The target is an N-acetyltransferase domain-containing protein.

Target sequence: MLIREAKTIDYPQLRQIYLESRRQSFHWLNPEELNLQDFDQDTQEEQIFLVEENNKILGFISLYVPDRFIHLLFVHPEAAGQGAGDLLLKQAIKVLGTPVTLKCVSENHKALSFYQKRGWKAVVEEGEPGAEYWVLIYE

Starting minibinder sequence: MSDEEEHQKLANKHYEILKEKLGRDLTDEEKASFERLMDFAKGIFLREKEHGHEKHPFGRRAIIKIMAKFLLLEAQEAEQ

Modelled complex:
Amino acid sequence: MLIREAKTIDYPQLRQIYLESRRQSFHWLNPEELNLQDFDQDTQEEQIFLVEENNKILGFISLYVPDRFIHLLFVHPEAAGQGAGDLLLKQAIKVLGTPVTLKCVSENHKALSFYQKRGWKAVVEEGEPGAEYWVLIYE
Amino acid sequence: MSDEEEHQKLANKHYEILKEKLGRDLTDEEKASFERLMDFAKGIFLREKEHGHEKHPFGRRAIIKIMAKFLLLEAQEAEQ
Repeated sequence: MLIREAKTIDYPQLRQIYLESRRQSFHWLNPEELNLQDFDQDTQEEQIFLVEENNKILGFISLYVPDRFIHLLFVHPEAAGQGAGDLLLKQAIKVLGTPVTLKCVSENHKALSFYQKRGWKAVVEEGEPGAEYWVLIYE
Repeated sequence: MSDEEEHQKLANKHYEILKEKLGRDLTDEEKASFERLMDFAKGIFLREKEHGHEKHPFGRRAIIKIMAKFLLLEAQEAEQ
């Protein structure tokens, strides 16, 4: 697995990963409201790294560097459990420096477990009822 | 009041809240951590660009509170 910064040529695959991962795994979202163009809108002004193998993108991470904020971390469902998420998270911390923050939907128990096993602390739960999220910090 | 002065005032407020919640003054290591975390929060607080993107769940003042809460949790865990 190789990690690198995303380029415009990668966007078709990145859009698909973002769409398909959310539709398959994010049961709290309305799948009819998820579109390919969400990727471009949600990653605007952010730095993106990806993990690839054999010209196939396995996952990506999108960073808002000025605030040391990880906005998005997505691994393609078919590539789950291969360590791609770990590589992306390590790259993000390397680029951003600590402290690093992220927001994780409270209902996403799998992601919360993933972060906490890796030393992230859940600090405060915020958000509207039914749309709660934890703010997690790594230092 | 300048933004730098406002940030410092909020940092001082949360320092005192932290002491109250711990029931003691901060250790030297905790003071160093507090300074580091508030320096990080200051960058966000002073930035002209508004924190209001849907991808950023907290305002520039909230980051100070969040960093102070993080240190509180770290300190309480170390006492266990």

All structures and binding effects described here are computed, and none is measured.

The binder edits H56F and F70L together are predicted to bind far worse than the starting design, which serves as the reference until a mutant outranks it. In the reference, loop residue H56 lies against target Y64 and F69, while F70 on helix 3 covers target K121, V123, I137 and E139. The mutant cannot be placed reliably on the target, so its contacts are unknown and the loss cannot be assigned to either edit.

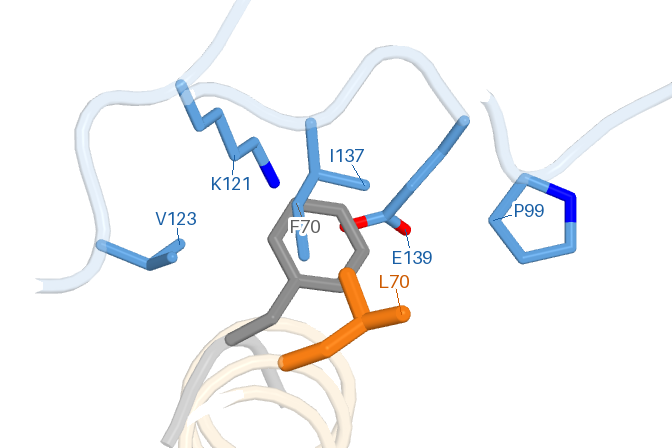
Binder edit F70L, with the old side chain in gray, the new one in orange, and target P99, K121, V123, I137 and E139 in blue. These views use one predicted model apiece and draw its polar contacts as dashes; a bond that most other predictions lack is treated as absent in the text.

K49R, on helix 2, leaves predicted binding about the same and is not kept. Neither lysine nor arginine makes a lasting contact with the target here, and the positive charge is conserved.

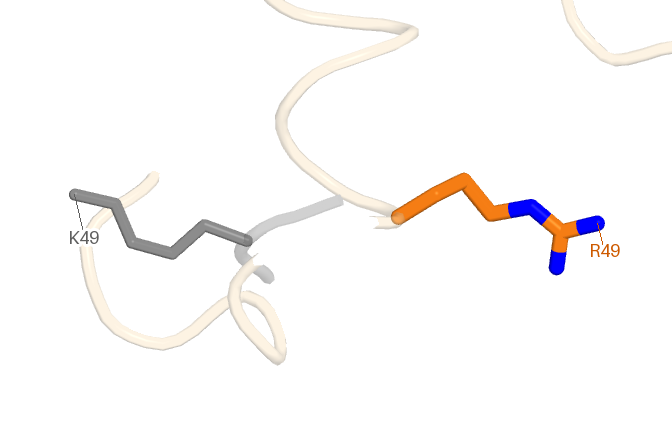
Binder edit K49R, with the old binder superimposed on the new pose and no target residue near enough to draw.

Pairing H56F with F70P is predicted to impair binding severely. Again the native H56 and F70 side chains are replaced, and no dependable binding pose emerges. Proline removes the aromatic ring at position 70 and may also distort helix 3, but H56F is common to both impaired mutants and could account for much of the loss. The reference is unchanged.

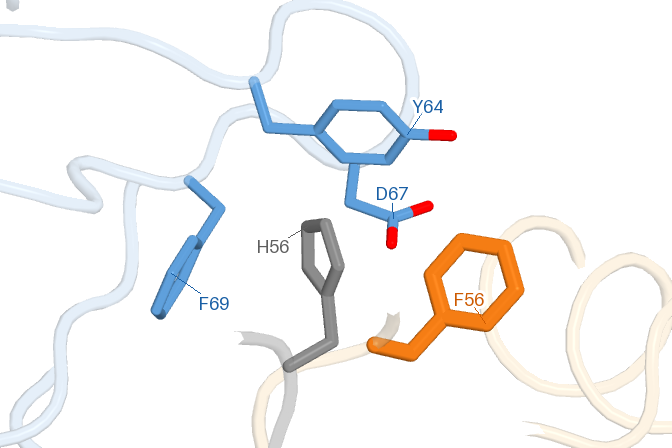
Binder edit H56F beside target Y64, D67 and F69.

The F40Y mutant is predicted to bind about as well as the reference. F40 on helix 2 rests on target D67, R68 and P99. Tyrosine keeps these contacts and adds hydrogen bonds to target T101 and the backbone of target D67. The new bonds may only repay the cost of taking polar groups out of water, and F40 stays.

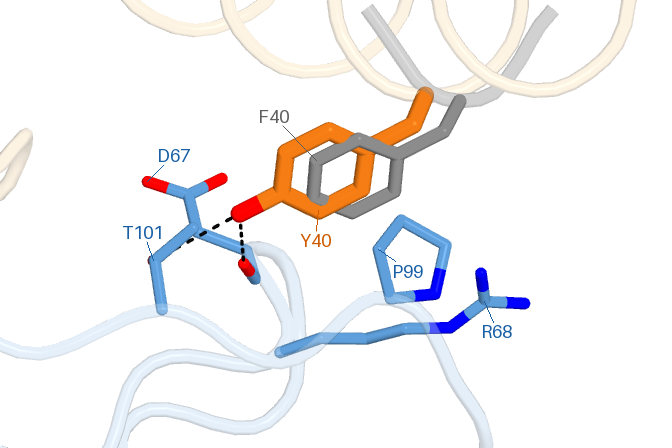
Binder edit F40Y among target D67, R68, P99 and T101.

A62H, on helix 3, is predicted to improve binding. Alanine has no persistent target contact, whereas histidine reaches target E126, packs against it and forms a hydrogen bond. A donor facing this carboxylate plausibly explains the gain. The binder loop also adjusts: the K55 backbone bonds to target Y64, P57 trades packing on target K103 for Y64, and F58 meets target F69. Binder I66 loses contact with target V124. This mutant becomes the reference.

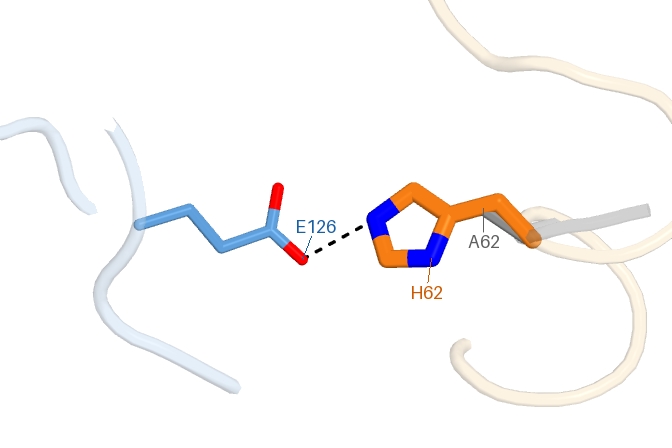
Binder edit A62H next to target E126.

With I64V, the predicted stability of the complex is essentially unchanged. This helix 3 position does not engage the target with either side chain, so removing one methyl group appears to matter little. The edit is not retained.

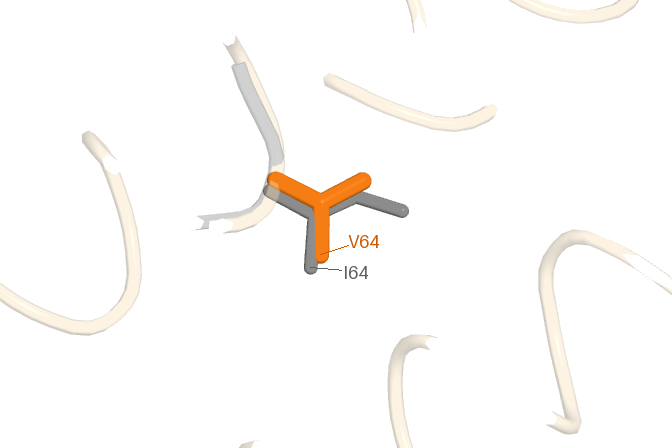
Binder edit I64V, with no target residue within drawing range.

R47F is predicted to destabilize the complex greatly. R47 on helix 2 lies against target P66 and forms a salt bridge with target D67. Phenylalanine preserves the P66 contact but cannot pair with the carboxylate, and a new hydrogen bond from binder H56 to target D67 does not compensate. This acidic loop seems to suit a long, positive side chain better than a hydrophobic ring, and the reference keeps R47.

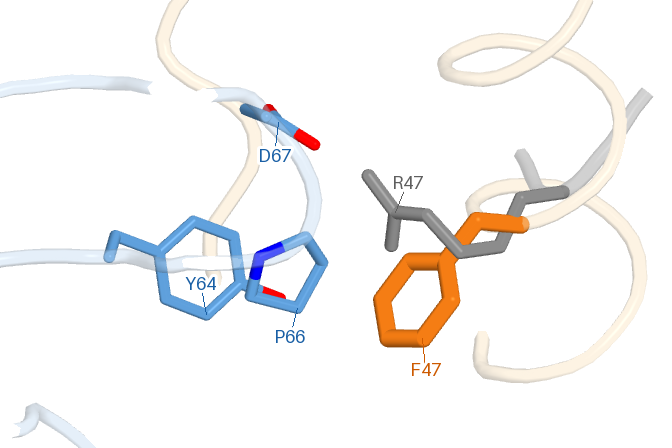
Binder edit R47F near target Y64, P66 and D67.

A mutant carrying H62E and K69L is predicted to bind worse, and neither edit is kept. Glutamate replaces the hydrogen bond between H62 and target E126 with two negative charges close together. Further along helix 3, L69 keeps the lysine's contact with target V123 and adds V124, while the binder K55 backbone loses its bond to target Y64. Repulsion at position 62 is the likelier cause, although the edits are not separated here.

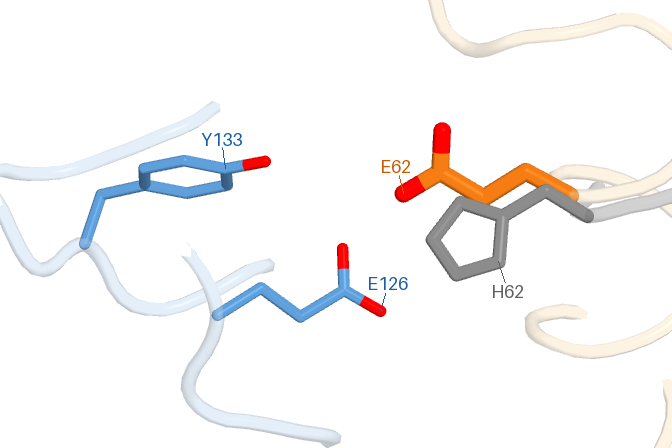
Binder edit H62E with target E126 and Y133.

Together, L18V and P57Y are predicted to stabilize the complex. Position 18 on helix 1 has no regular target contact before or after. In the loop, P57 packs against target Y64, D67 and F69, with a backbone hydrogen bond to target K103. Y57 keeps that bond, adds another from its backbone to target D67, lies against target Y64, F69 and H71, and hydrogen-bonds to target E46 and H71.

This wider reach may outweigh the losses elsewhere: binder F40 and R47 give up their packing and salt bridge with target D67, and binder K55 its bond to the backbone of target Q44. Neither edit is tested alone, and both enter the reference.

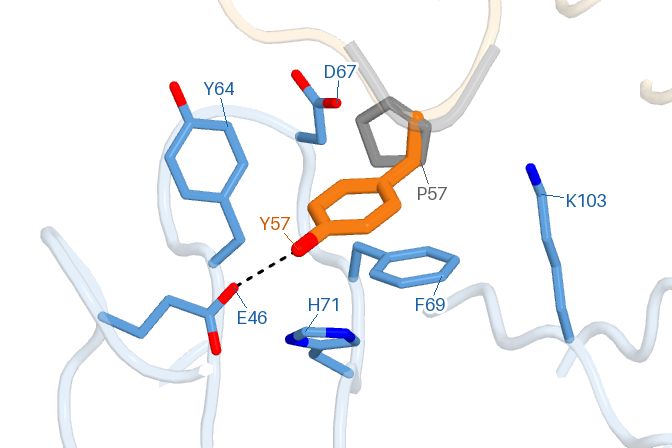
Binder edit P57Y amid target E46, Y64, D67, F69, H71 and K103.

The combination of L37A and E74D is predicted to impair binding. On helix 2, alanine loses the contact that L37 makes with target P99. On helix 3, aspartate retains the salt bridge of E74 with target K121 but sits close to the like charge of target E139. Lost packing, repulsion or both could be responsible. New contacts from binder F40, H56 and M67 to target T101, D67 and P99, respectively, do not make up the difference, and the reference stands.

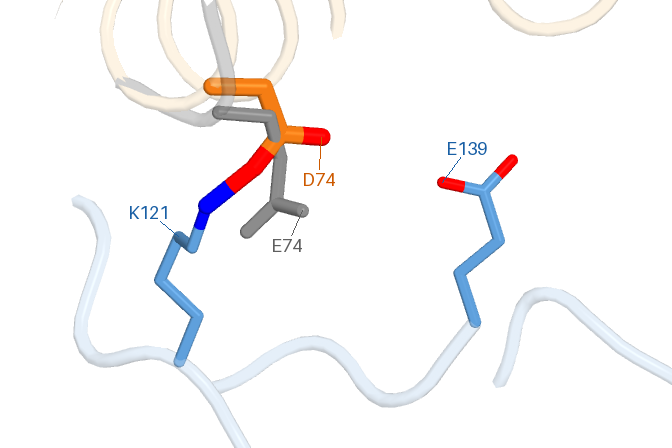
Binder edit E74D alongside target K121 and E139.

The triple mutant H51E, H53P and Y57P is predicted to bind better and becomes the reference. E51 on helix 2 only grazes target Y64, where H51 had no stable contact, and P53 gives up the contact of H53 with target P66. The restored P57 packs against target D67 and F69 and keeps the backbone bond to target K103, but lacks the tyrosine's other hydrogen bonds.

Binder F40 and R47 regain their packing and salt bridge with target D67, while binder K55 loses target E46 and Y64. The renewed hold on D67, or a loop stiffened by prolines, may contribute. Since opposite exchanges at position 57 both accompany gains, neither residue can be called superior by itself.

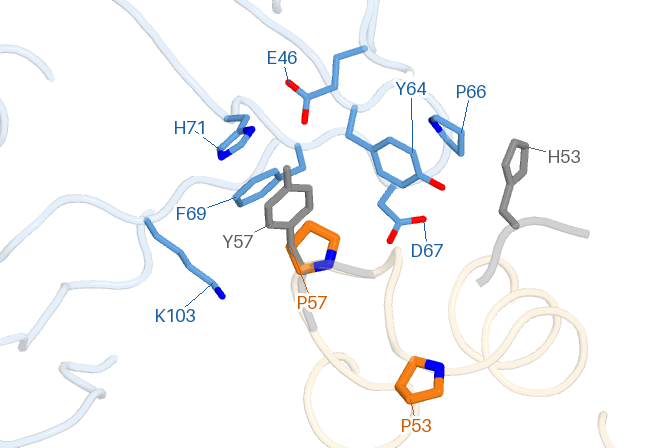
Binder edits Y57P and H53P with target E46, Y64, P66, D67, F69, H71 and K103.

K69L with L71F has no appreciable effect on predicted binding, and the pair is set aside. K69 rests on target V123, whereas leucine only brushes target V123 and V124. Position 71 stays out of the interface. The tolerance of K69L here supports the inference that H62E drives the earlier loss.

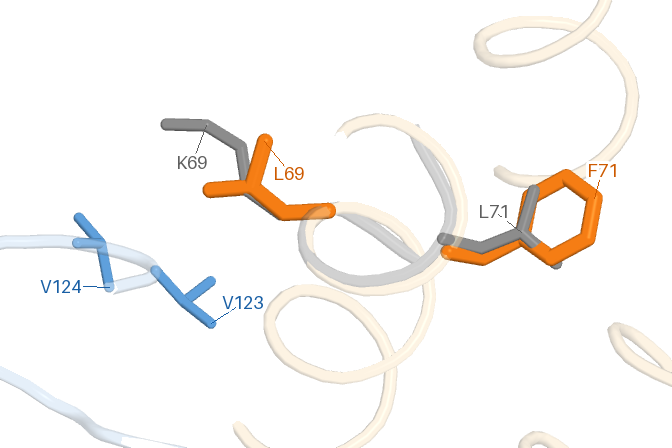
Binder edits K69L and L71F, shown with target V123 and V124.

Predicted binding also holds level with H7F and E74K. Position 7 on helix 1 makes no sustained contact in either form. The charge reversal at position 74 switches the salt bridge from target K121 to target E139, so one ion pair apparently substitutes for the other. Neither edit is carried forward.

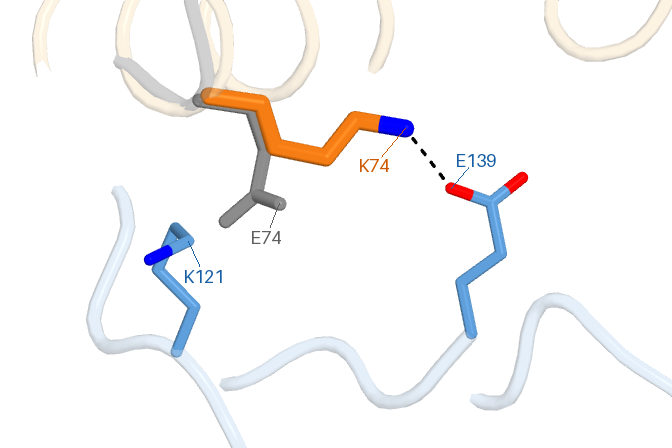
Binder edit E74K near target K121 and E139.

When F70Y accompanies E74K, the complex is predicted to be about as stable as that of the reference, which is retained. Y70 covers target K121, V123, I137 and E139 as phenylalanine does and adds a hydrogen bond to E139, while K74 again pairs with target E139 in place of K121. As at binder position 40, an added hydroxyl brings no evident advantage.

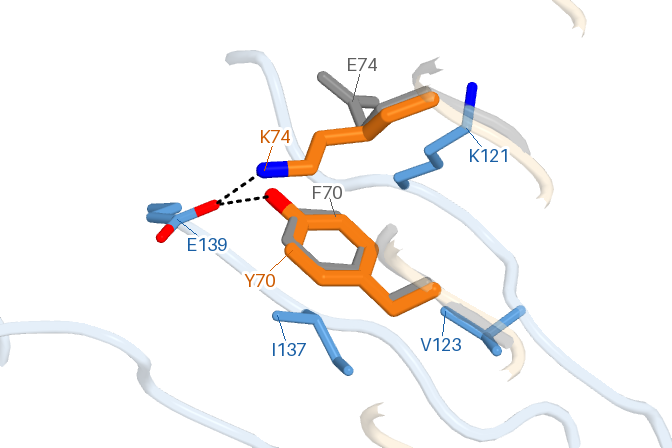
Binder edits F70Y and E74K beside target K121, V123, I137 and E139.

I44H, on helix 2, is predicted to destabilize the complex and is dropped. Both side chains contact target D67, and histidine adds a hydrogen bond to it, so the contacts alone do not explain the result. Partly burying a polar ring may cost more than that bond returns.

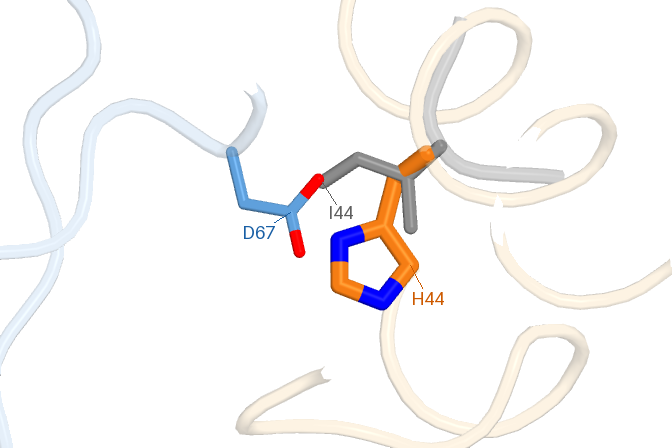
Binder edit I44H next to target D67.

The H56Q and E74Y mutant is predicted to bind much worse. H56 packs against and hydrogen-bonds to target D67, which glutamine scarcely reaches. Y74 loses the salt bridge to target K121 and keeps only a marginal contact with it. Two separate patches thus loosen, and either could drive the decline, despite a new bond from binder K69 to the backbone of target V123. The reference is unchanged.

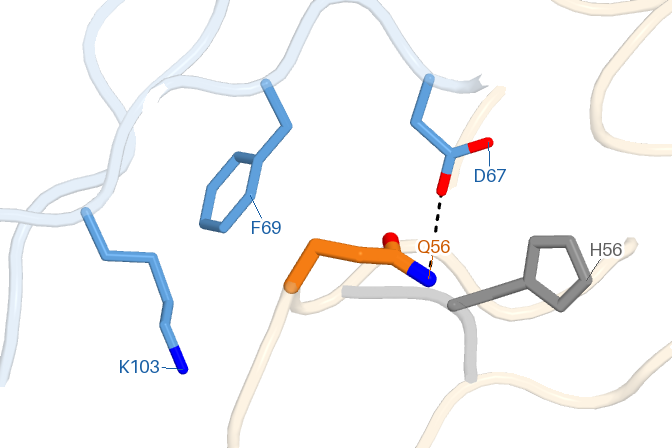
Binder edit H56Q with target D67, F69 and K103, the old binder superimposed on the new pose.

Combining I44F, P57V and E74Y is predicted to impair binding greatly, and none is kept. F44 still contacts target D67. V57 retains packing on target D67 and F69, but its backbone bond moves from target K103 to D67. Binder F58 loses target F69, while the binder K55 backbone gains a bond to target Y64. Y74 no longer engages the target. E74Y now appears in two strongly impaired mutants, which suggests that its lost ion pair matters, though the other edits may share responsibility.

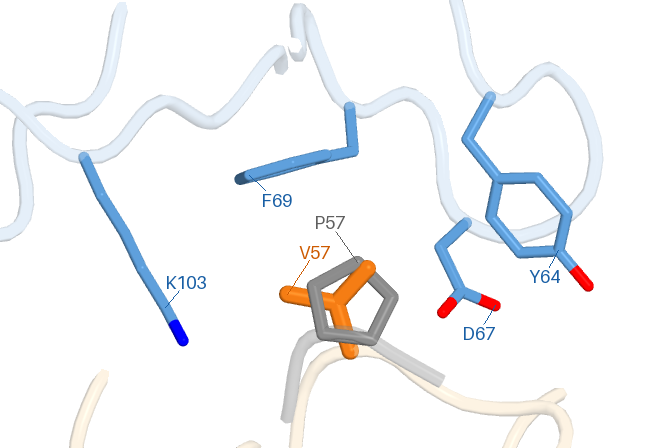
Binder edit P57V among target Y64, D67, F69 and K103.

The best design overall carries L18V, H51E, H53P and A62H. It is predicted to bind far better than the starting design, and its interface is modelled with confidence.

Final minibinder sequence: MSDEEEHQKLANKHYEIVKEKLGRDLTDEEKASFERLMDFAKGIFLREKEEGPEKHPFGRRHIIKIMAKFLLLEAQEAEQ

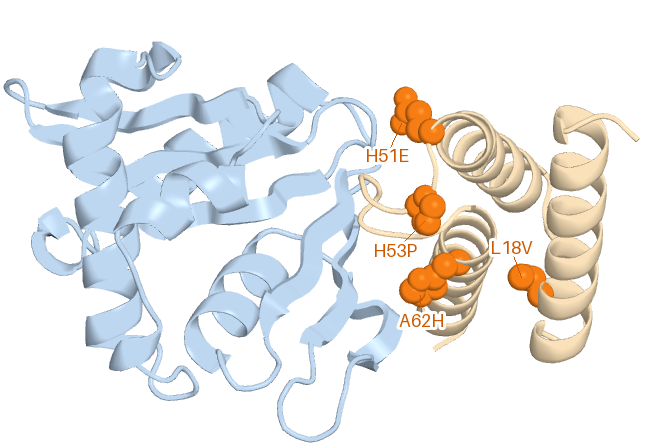
The whole final complex, with the target in pale blue, the binder in pale orange and side chains that differ from the start as orange spheres.

The predictions favor a binder that holds the target's P66 to F69 segment and the nearby strands together. On helix 2, they favor arginine at 47 to pair with target D67, isoleucine over histidine at 44, and phenylalanine or tyrosine at 40. Binder L37 covers target P99, and binder R36 pairs with target E139. In the binder loop, the best design uses H56 to bond to target D67, P57 and F58 to cover target F69, and the backbone at 57 to bond to target K103.

On helix 3, the predictions favor histidine at 62 as a partner for target E126, the only gain traced to a single edit. Combined edits also point to an aromatic ring at 70 over target V123 and I137, and a long charged side chain at 74 that reaches either target K121 or E139. They argue against phenylalanine at 47 and, less directly, against an acid at 62, tyrosine at 74, shorter side chains at 37 and 74, and replacing H56. Extra hydrogen bonds at already packed positions 40, 44 and 70 bring no predicted benefit.